# Fitting a minibinder to CheW

How do you grip a greasy patch whose rim is polar? This site on CheW from Pseudanabaena sp. PCC 7367 has leucines and a tryptophan on its strands, surrounded by loops bearing asparagines and charged groups. A binder has to cover the grease without leaving polar atoms stranded away from water.

The target: MSQEYFAVKISHNLRMAIPVMAVGDVLQLQQQEVTPIPNMEPWLLGVNNHKGNLLWVMHLEAFLGLKFTSLINPLTAVVVRSTQSDLDNRQIICIVKGIEDVISFDRRRQRSLPTKLPKRSKSVLAGYTRHQGNTHVVLDPLKLFAVLNPDFTATLAHSA

The starting minibinder, 64 residues long: LLLFVLSQVSRAKNYSKEEQEEFLKAAEEEIKRQLREAGYSEEQVEEITEVLMKLIREVIEQRR

A model of the two together, with the target as the first chain:
């Protein structure tokens, strides 16, 4: 059974397939619209006020443990949202090289990730597939948010 | 890091002023708690929290 994925370009030879249910928005932004936060990992560029929501902005290629390619304004980005539950509002802005089409493939026919990929890539990816001659690594949104928020606690929902 | 705290900020825009002050206090405490658990020094915690609380307050105080 095929599923739909939103394809984004990570580098000239690598794409990422994001389950469409985990895509919140597509946008362009300027680097100056990102407020840097001190003492963070280099791939965590800062925070952006997107339509009244404060979202972290990350350099997706660098987060995956790949190259830290220089950024050129305007930044192309996709908002990835948590799919854990309907009450989970967590989202993150991911800077990408480009936006591509929605593609379909059977998740069960994904290939196992190469063992040479960086540890962080392996921790958030489900597998890969080839589509129209291009390699697409497949994001697992549940794994992504588990890595980004390992000590998640929902305390503010009760007291505010 | 801190994804849940930031996810709650937009809801606080619709709170009463008293509820917003309670939210701001709770958010600051939770941010510091999580940063300390992640191993940041007290100096780092203060620097990070200062920038984040400025952003949170700006969002809450700006009406649509």
């Amino acid at each position: 059974m095929s599923q739909e994925y939103f394809a984004v370009k990570i580098s000239h030879n690598l794409r990422m397939a994001i389950p469409v249910m985990a895509v919140g928005d597509v946008l362009q932004l300027q680097q100056q619209e990102v407020t840097p936060i001190p003492n963070m990992e280099p791939w965590l560029l800062g925070v952006n006020n997107h339509k009244g929501n404060l979202l972290w902005v990350m350099h997706l290629e660098a987060f995956l443990g790949l190259k830290f390619t220089s950024l050129i304004n305007p930044l192309t980005a996709v908002v990835v949202r948590s799919t854990q539950s309907d009450l989970d509002n967590r989202q993150i802005i991911c800077i990408v090289k480009g936006i591509e089409d929605v593609i379909s493939f059977d998740r069960r026919r994904q290939r196992s990730l190469p063992t040479k990929l960086p540890k962080r890539s392996k921790s958030v990816l489900a597998g890969y597939t080839r589509h129209q001659g291009n390699t697409h690594v497949v994001l697992d949104p549940l794994k992504l948010f588990a890595v980004l928020n390992p000590d998640f606690t929902a305390t503010l929902a009760h007291s505010a | 890091l801190l994804l849940f705290v930031l996810s709650q900020v937009s809801r606080a825009k619709n709170y009463s002023k008293e509820e917003q002050e309670e939210f701001l206090k709770a958010a600051e405490e939770e941010i510091k708690r999580q940063l300390r658990e992640a191993g940041y020094s007290e100096e780092q915690v203060e620097e990070i929290t200062e920038v984040l609380m400025k952003l949170i307050r700006e969002v809450i105080e700006q009406r649509r």

The binder lays its N-terminal loop beside target W56 and L148, and its third helix across target I37, P38 and L54. All structures and outcomes here are a model's informed guesses, and none is measured. Each mutant adds swaps to the best binder so far, which we call the reference.

1. L6I/L52Q changes two leucines that rest on target W56, with L6 also touching target L54 and L52 touching target I37. The mutant is predicted to be a far weaker binder than the reference, and it has no reliable pose to inspect. A polar amide among hydrophobic neighbors could be costly, but so could the altered branching at position 6.

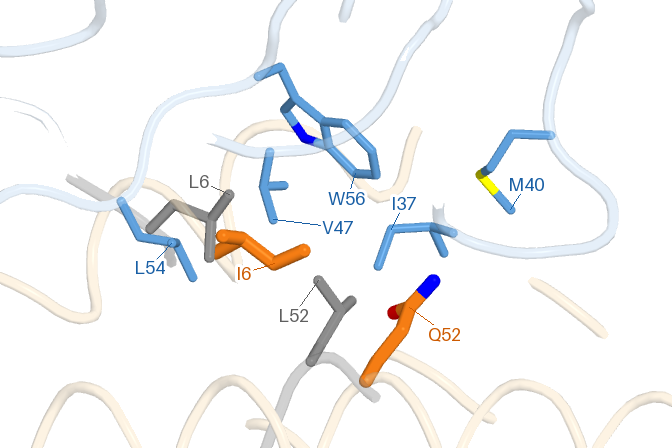
L6I/L52Q by target I37, L54 and W56, with old side chains gray, new ones orange and target residues blue. Here and below, any dashes link polar atoms that lie close in one sampled model; the text counts only contacts that most of the models share.

2. L1I/Y40A/E47D alters L1, whose backbone hydrogen-bonds to target W56 and L148, plus Y40 and E47, which both meet target N39. According to the prediction, the binder becomes much worse at holding CheW. I1 keeps the bond to L148 but loses W56, A40 has no lasting contact, and D47 only grazes target P38. The shorter side chains probably cannot reach N39.

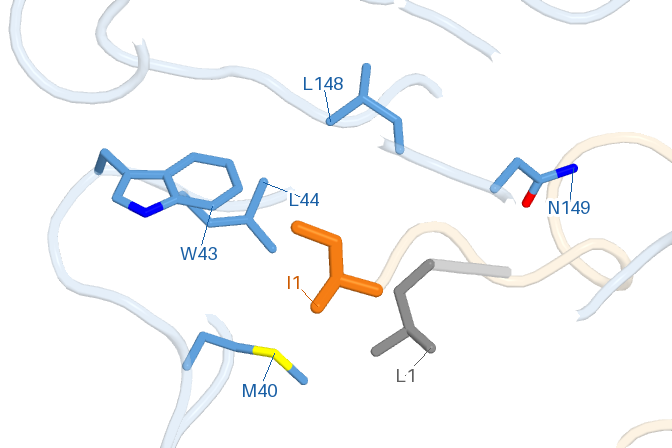
L1I by target L44, L148 and N149.

3. R11E/E61Y replaces an arginine that brushes target N89 and a glutamate with no lasting target contact. The pair appears beneficial to predicted binding and becomes the reference. E11 still only brushes N89 and Y61 finds no partner, so the contacts do not explain the gain.

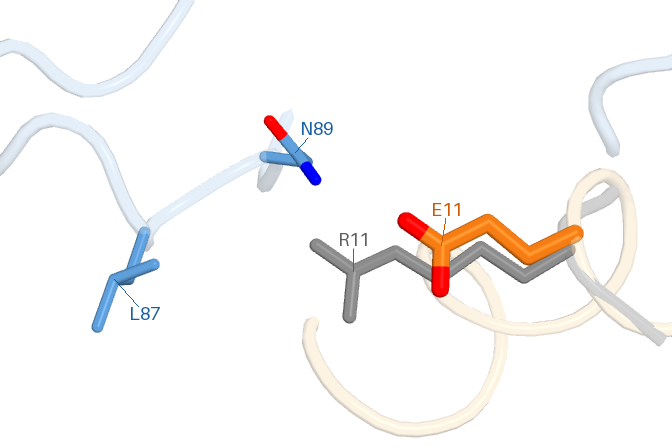
R11E by target L87 and N89.

4. F4Y/V9Y/L55V changes F4, which lies against target R90, F152 and L156, along with V9 on target L54 and L55 on target T35, V47 and L54. This variant is modelled as a much weaker binder. Y9 picks up target G52 and N53, but Y4 makes only glancing contacts and V55 loses V47. The N-terminal backbone also gives up hydrogen bonds to target W56 and N149, suggesting that the loop is unseated.

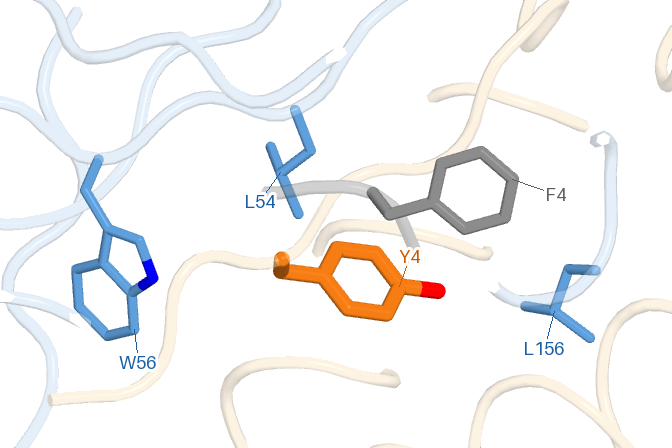
F4Y by target L54, W56 and L156, with the old binder overlaid on the new pose.

5. F4A/V9K/V59A revisits F4 and V9 and adds V59, another neighbor of target L54. The prediction leaves the binder far worse at holding its target. K9 hydrogen-bonds to the backbone of target G52 and A59 still reaches L54, but A4 merely skims target N149. The loop's backbone bonds to target W56 and N149 vanish again, which may outweigh the new bond.

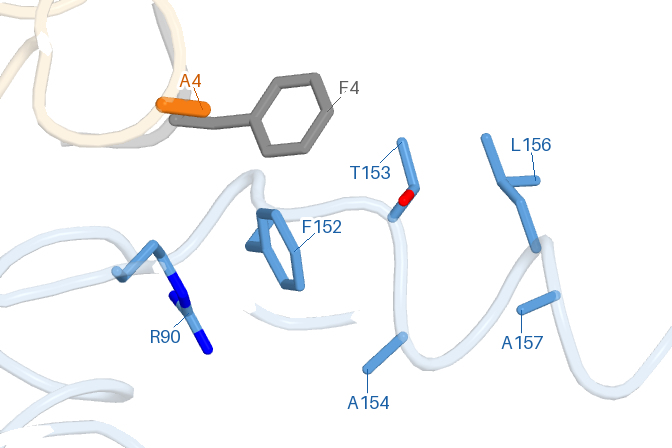
F4A by target R90, F152 and L156.

6. L3E/F4Q/I56V changes L3, nestled among target W56, R90, F145, L148 and N149, together with F4 and with I56, which sits on target L54. The set appears detrimental to computed binding. E3 keeps W56 and R90 and hydrogen-bonds to N149, but loses F145 and L148, while Q4 and V56 hardly reach the target. A carboxylate is probably a poor fit for the greasy surface around position 3.

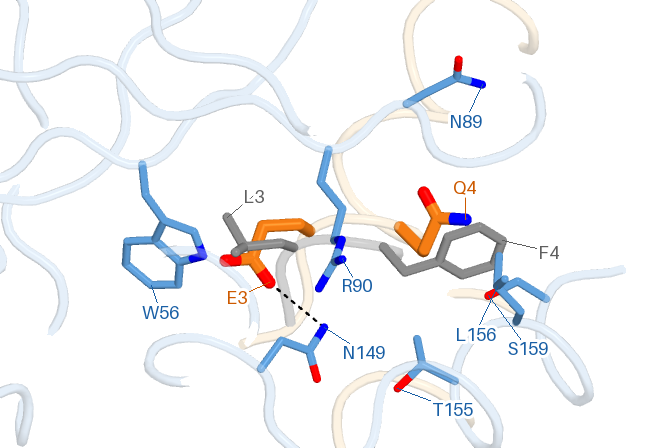
L3E/F4Q by target W56, R90, N149 and T155.

7. L6V/Y40Q shortens the leucine on target L54 and W56 and replaces the tyrosine on target N39. The result is expected to bind far more weakly than the reference. V6 keeps the same partners and Q40 gains hydrogen bonding to N39, yet the N-terminal backbone loses its bonds to target W56, L148 and N149. Valine branches right beside the backbone and may seat the loop differently, as might the isoleucine in mutant 1.

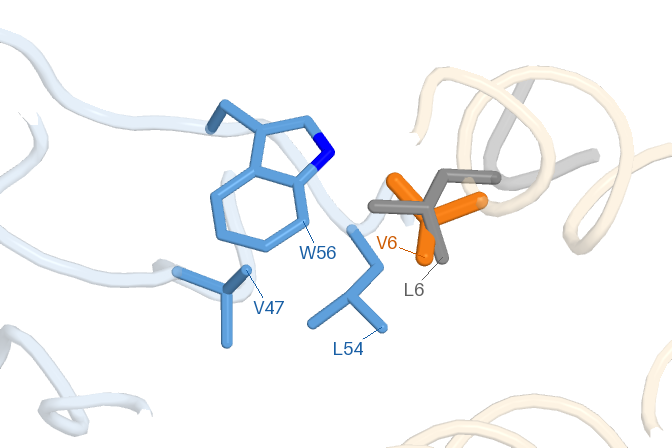
L6V by target V47, L54 and W56.

8. L3F/L6E/L55R changes L3 and L6, both on target W56, and binder L55, on target T35, V47 and L54. By the prediction, the binder gets much worse at holding CheW. F3 leaves W56 and reaches target Q91 and I92, E6 trades its packing on L54 and W56 for target L55 and a bond to the W56 backbone, and R55 retains only L54. Placing charges on this hydrophobic surface likely costs more in shed water than it returns.

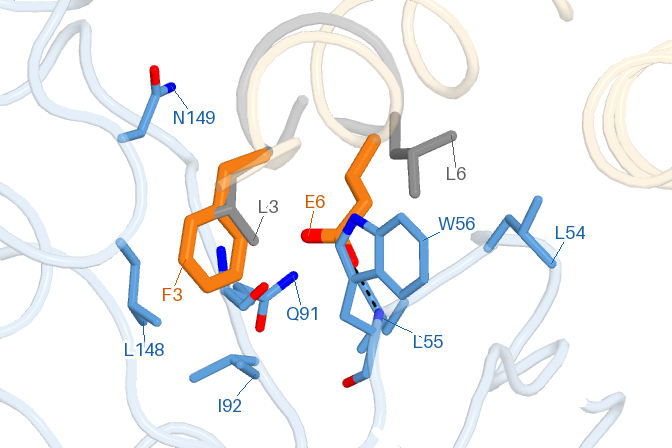
L3F/L6E by target L54, W56, I92 and L148.

9. L1N/L55P swaps the leucine whose backbone bonds to target W56 and L148, and again binder L55 in the third helix. The pair appears harmful to predicted binding. N1 loses those bonds and lies against target N149 and F152, while P55 keeps target V47 and L54 but drops T35. Proline also lacks the amide hydrogen that a helix needs, so it may distort this one.

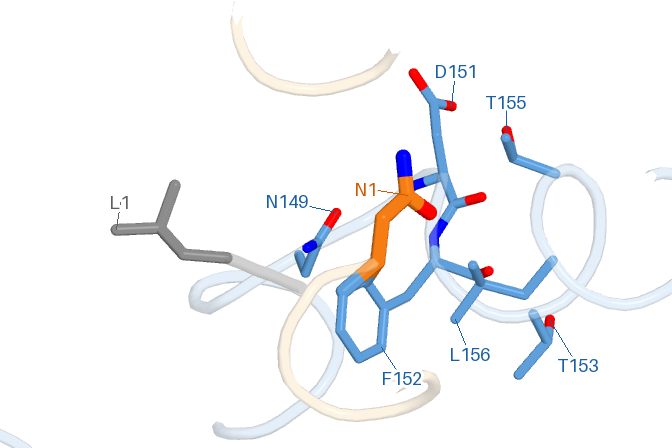
L1N by target N149 and F152, with the old binder overlaid on the new pose.

10. L2Y/E47A changes L2, which just grazes target W56 and N149, and E47, which rests on target P38 and hydrogen-bonds to target N39. This mutant is predicted to be a far weaker binder. Y2 adds no real contact, A47 cannot make the side-chain bond, and binder L3 lets go of target R90 and N149. Either the lost bond or the disturbed loop could be responsible.

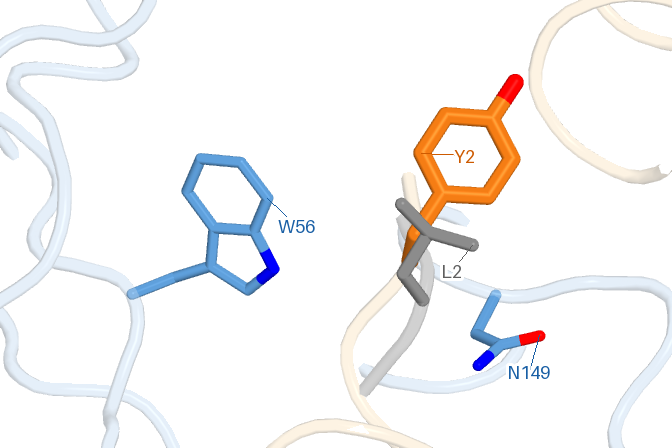
L2Y by target W56 and N149.

11. Q34K/I56L replaces a second-helix glutamine that has no regular partner and the isoleucine on target L54. According to the prediction, the binder becomes worse at holding the target. K34 forms a salt bridge with target D151 and L56 stays on L54, but the pose moves and the loop loses backbone bonds to target W56 and N149. An exposed salt bridge is probably too little compensation.

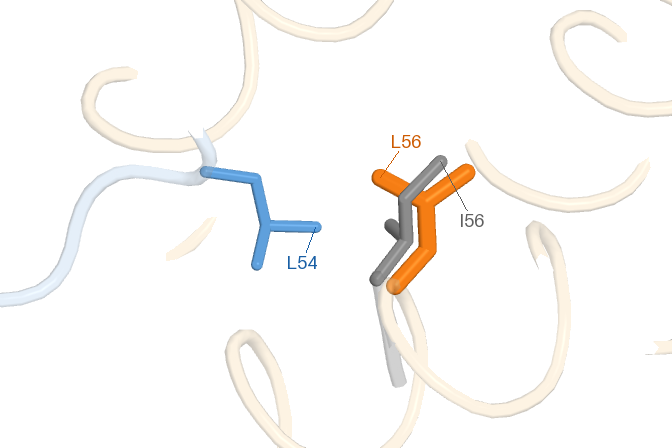
I56L by target L54.

12. L1H/L2H/L3I/F4P rewrites the tip of the loop, where L1 and L3 supply backbone bonds to target W56, L148 and N149, L2 makes little contact, and F4 lies on target R90, F152 and L156. The rewrite appears beneficial to modelled binding and becomes the reference. I3 now packs against target L44, W56 and L148, its backbone bonding to L148 and N149. P4 rests on W56 and takes over the backbone bond to it, H2 meets target P150, and H1 brushes target E41. Binder V5 moves onto R90, N149 and F152. The loop seems to have slid along while preserving its bonding partners, perhaps stiffened by proline, though no single swap can be credited.

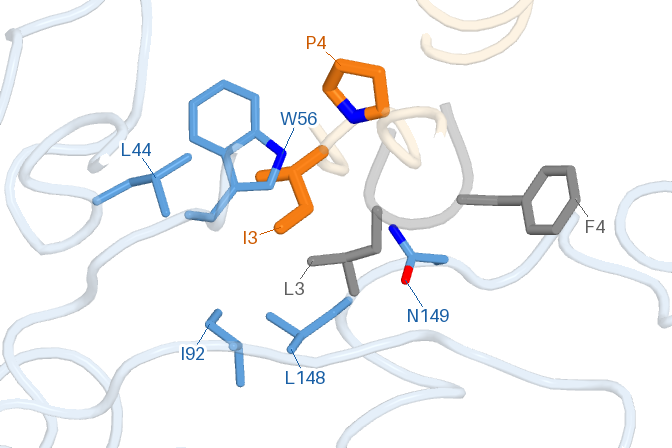
L3I/F4P by target L44, W56, L148 and N149, with the old binder overlaid on the new pose.

13. V5D/E37L/Q44D changes that newly placed V5, along with E37, which sits near the like-charged target D151, and Q44, which touches target N39. The mutant is predicted to be a stronger binder and is the new reference. D5 keeps only target F152, L37 skims D151, and D44 hydrogen-bonds to N39. Relief of charge repulsion and the added bond are both plausible causes, and this mutant cannot separate them.

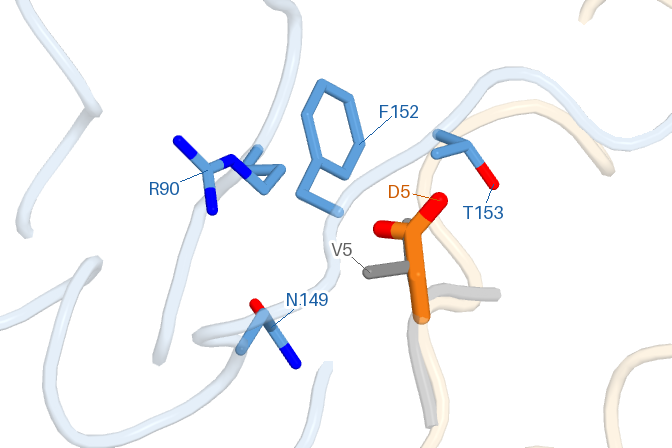
V5D by target R90, N149 and F152.

14. F23I/E47D alters a second-helix phenylalanine with no lasting target contact and the glutamate on target P38 and N39. The prediction makes the binder worse at holding CheW. I23 stays off the target, D47 loses the hydrogen bond, and binder L6 and L55 slip off target V47. As in mutants 2 and 10, position 47 seems too short to reach, though I23 might also unsettle the binder's own fold.

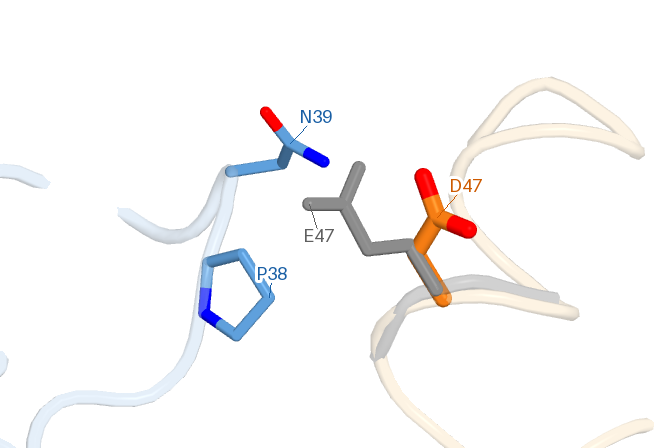
E47D by target P38 and N39.

15. P4S/D5F replaces the proline on target W56 and the aspartate on target F152. The pair appears severely detrimental to predicted binding. Neither new residue holds a contact, the pose changes, and binder I3 loses target L44 and its backbone bond to target L148. A more flexible serine or a bulky phenylalanine could each dislodge the loop.

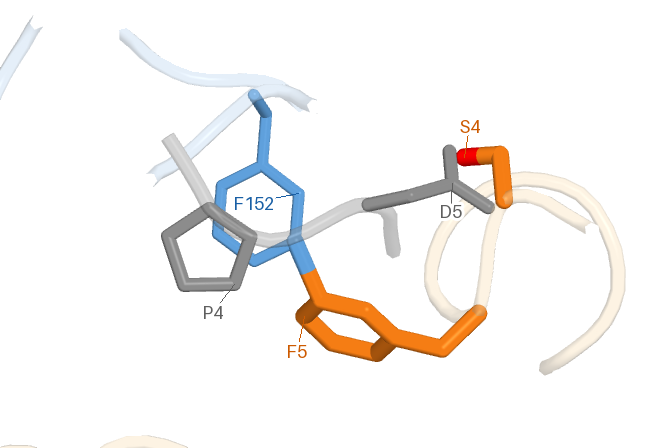
P4S/D5F and target F152, with the old binder overlaid on the new pose.

16. Q62M/R64F changes the C-terminal tail, where Q62 has no regular partner and R64 grazes target K51 and G52. The mutant is predicted to bind about as well as the reference, which stays in place. Neither new side chain settles on the target, so the tail probably contributes little.

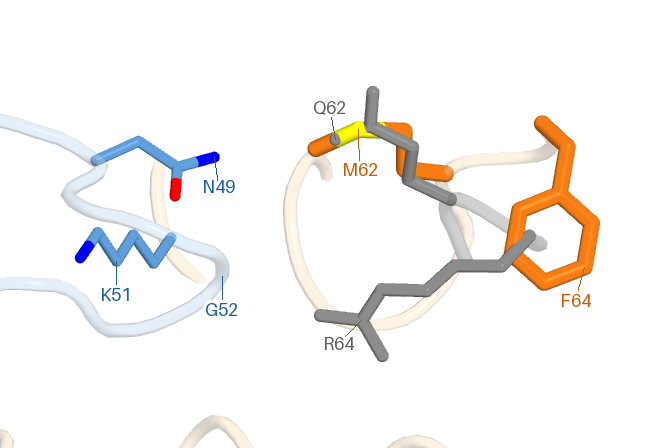
Q62M/R64F by target N49, K51 and G52.

The best design is mutant 13, which carries R11E/E61Y, L1H/L2H/L3I/F4P and V5D/E37L/Q44D. Its modelled interface is confident, and its predicted binding is far better than that of the starting binder.

The final sequence: HHIPDLSQVSEAKNYSKEEQEEFLKAAEEEIKRQLRLAGYSEEDVEEITEVLMKLIREVIYQRR

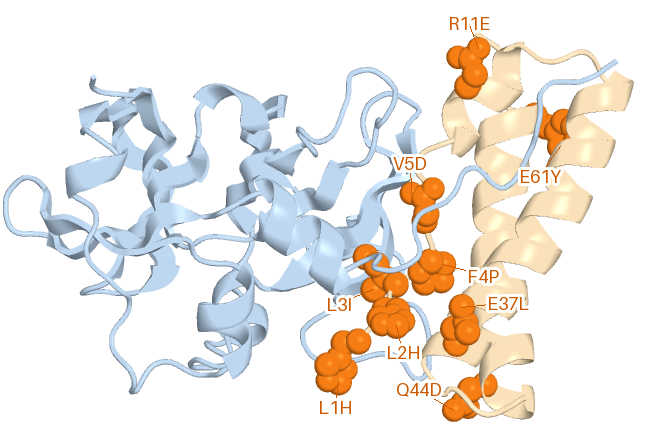
The final complex, with the target pale blue, the binder pale orange and side chains that differ from the start as orange spheres.

So what does CheW want? The predictions favor an N-terminal loop whose backbone bonds to target W56, L148 and N149, with an aliphatic residue at binder position 3 and, in the rewritten loop, proline at 4. They favor hydrophobic cover for target I37, V47, L54 and W56, supplied by binder L6, I48, V51, L52, L55, I56 and V59. Every mutant that changed position 6, 52, 55 or 56 fared worse, though always with other swaps alongside.

At the rim, the predictions favor hydrogen-bond partners for target N39: a full-length glutamate at binder position 47 and possibly aspartate at 44. Near target D151, the best design has a neutral residue at position 37 and a salt bridge from binder R33. They argue against charges on the greasy center, proline in the third helix, and any new contact that comes at the price of the loop's backbone bonds.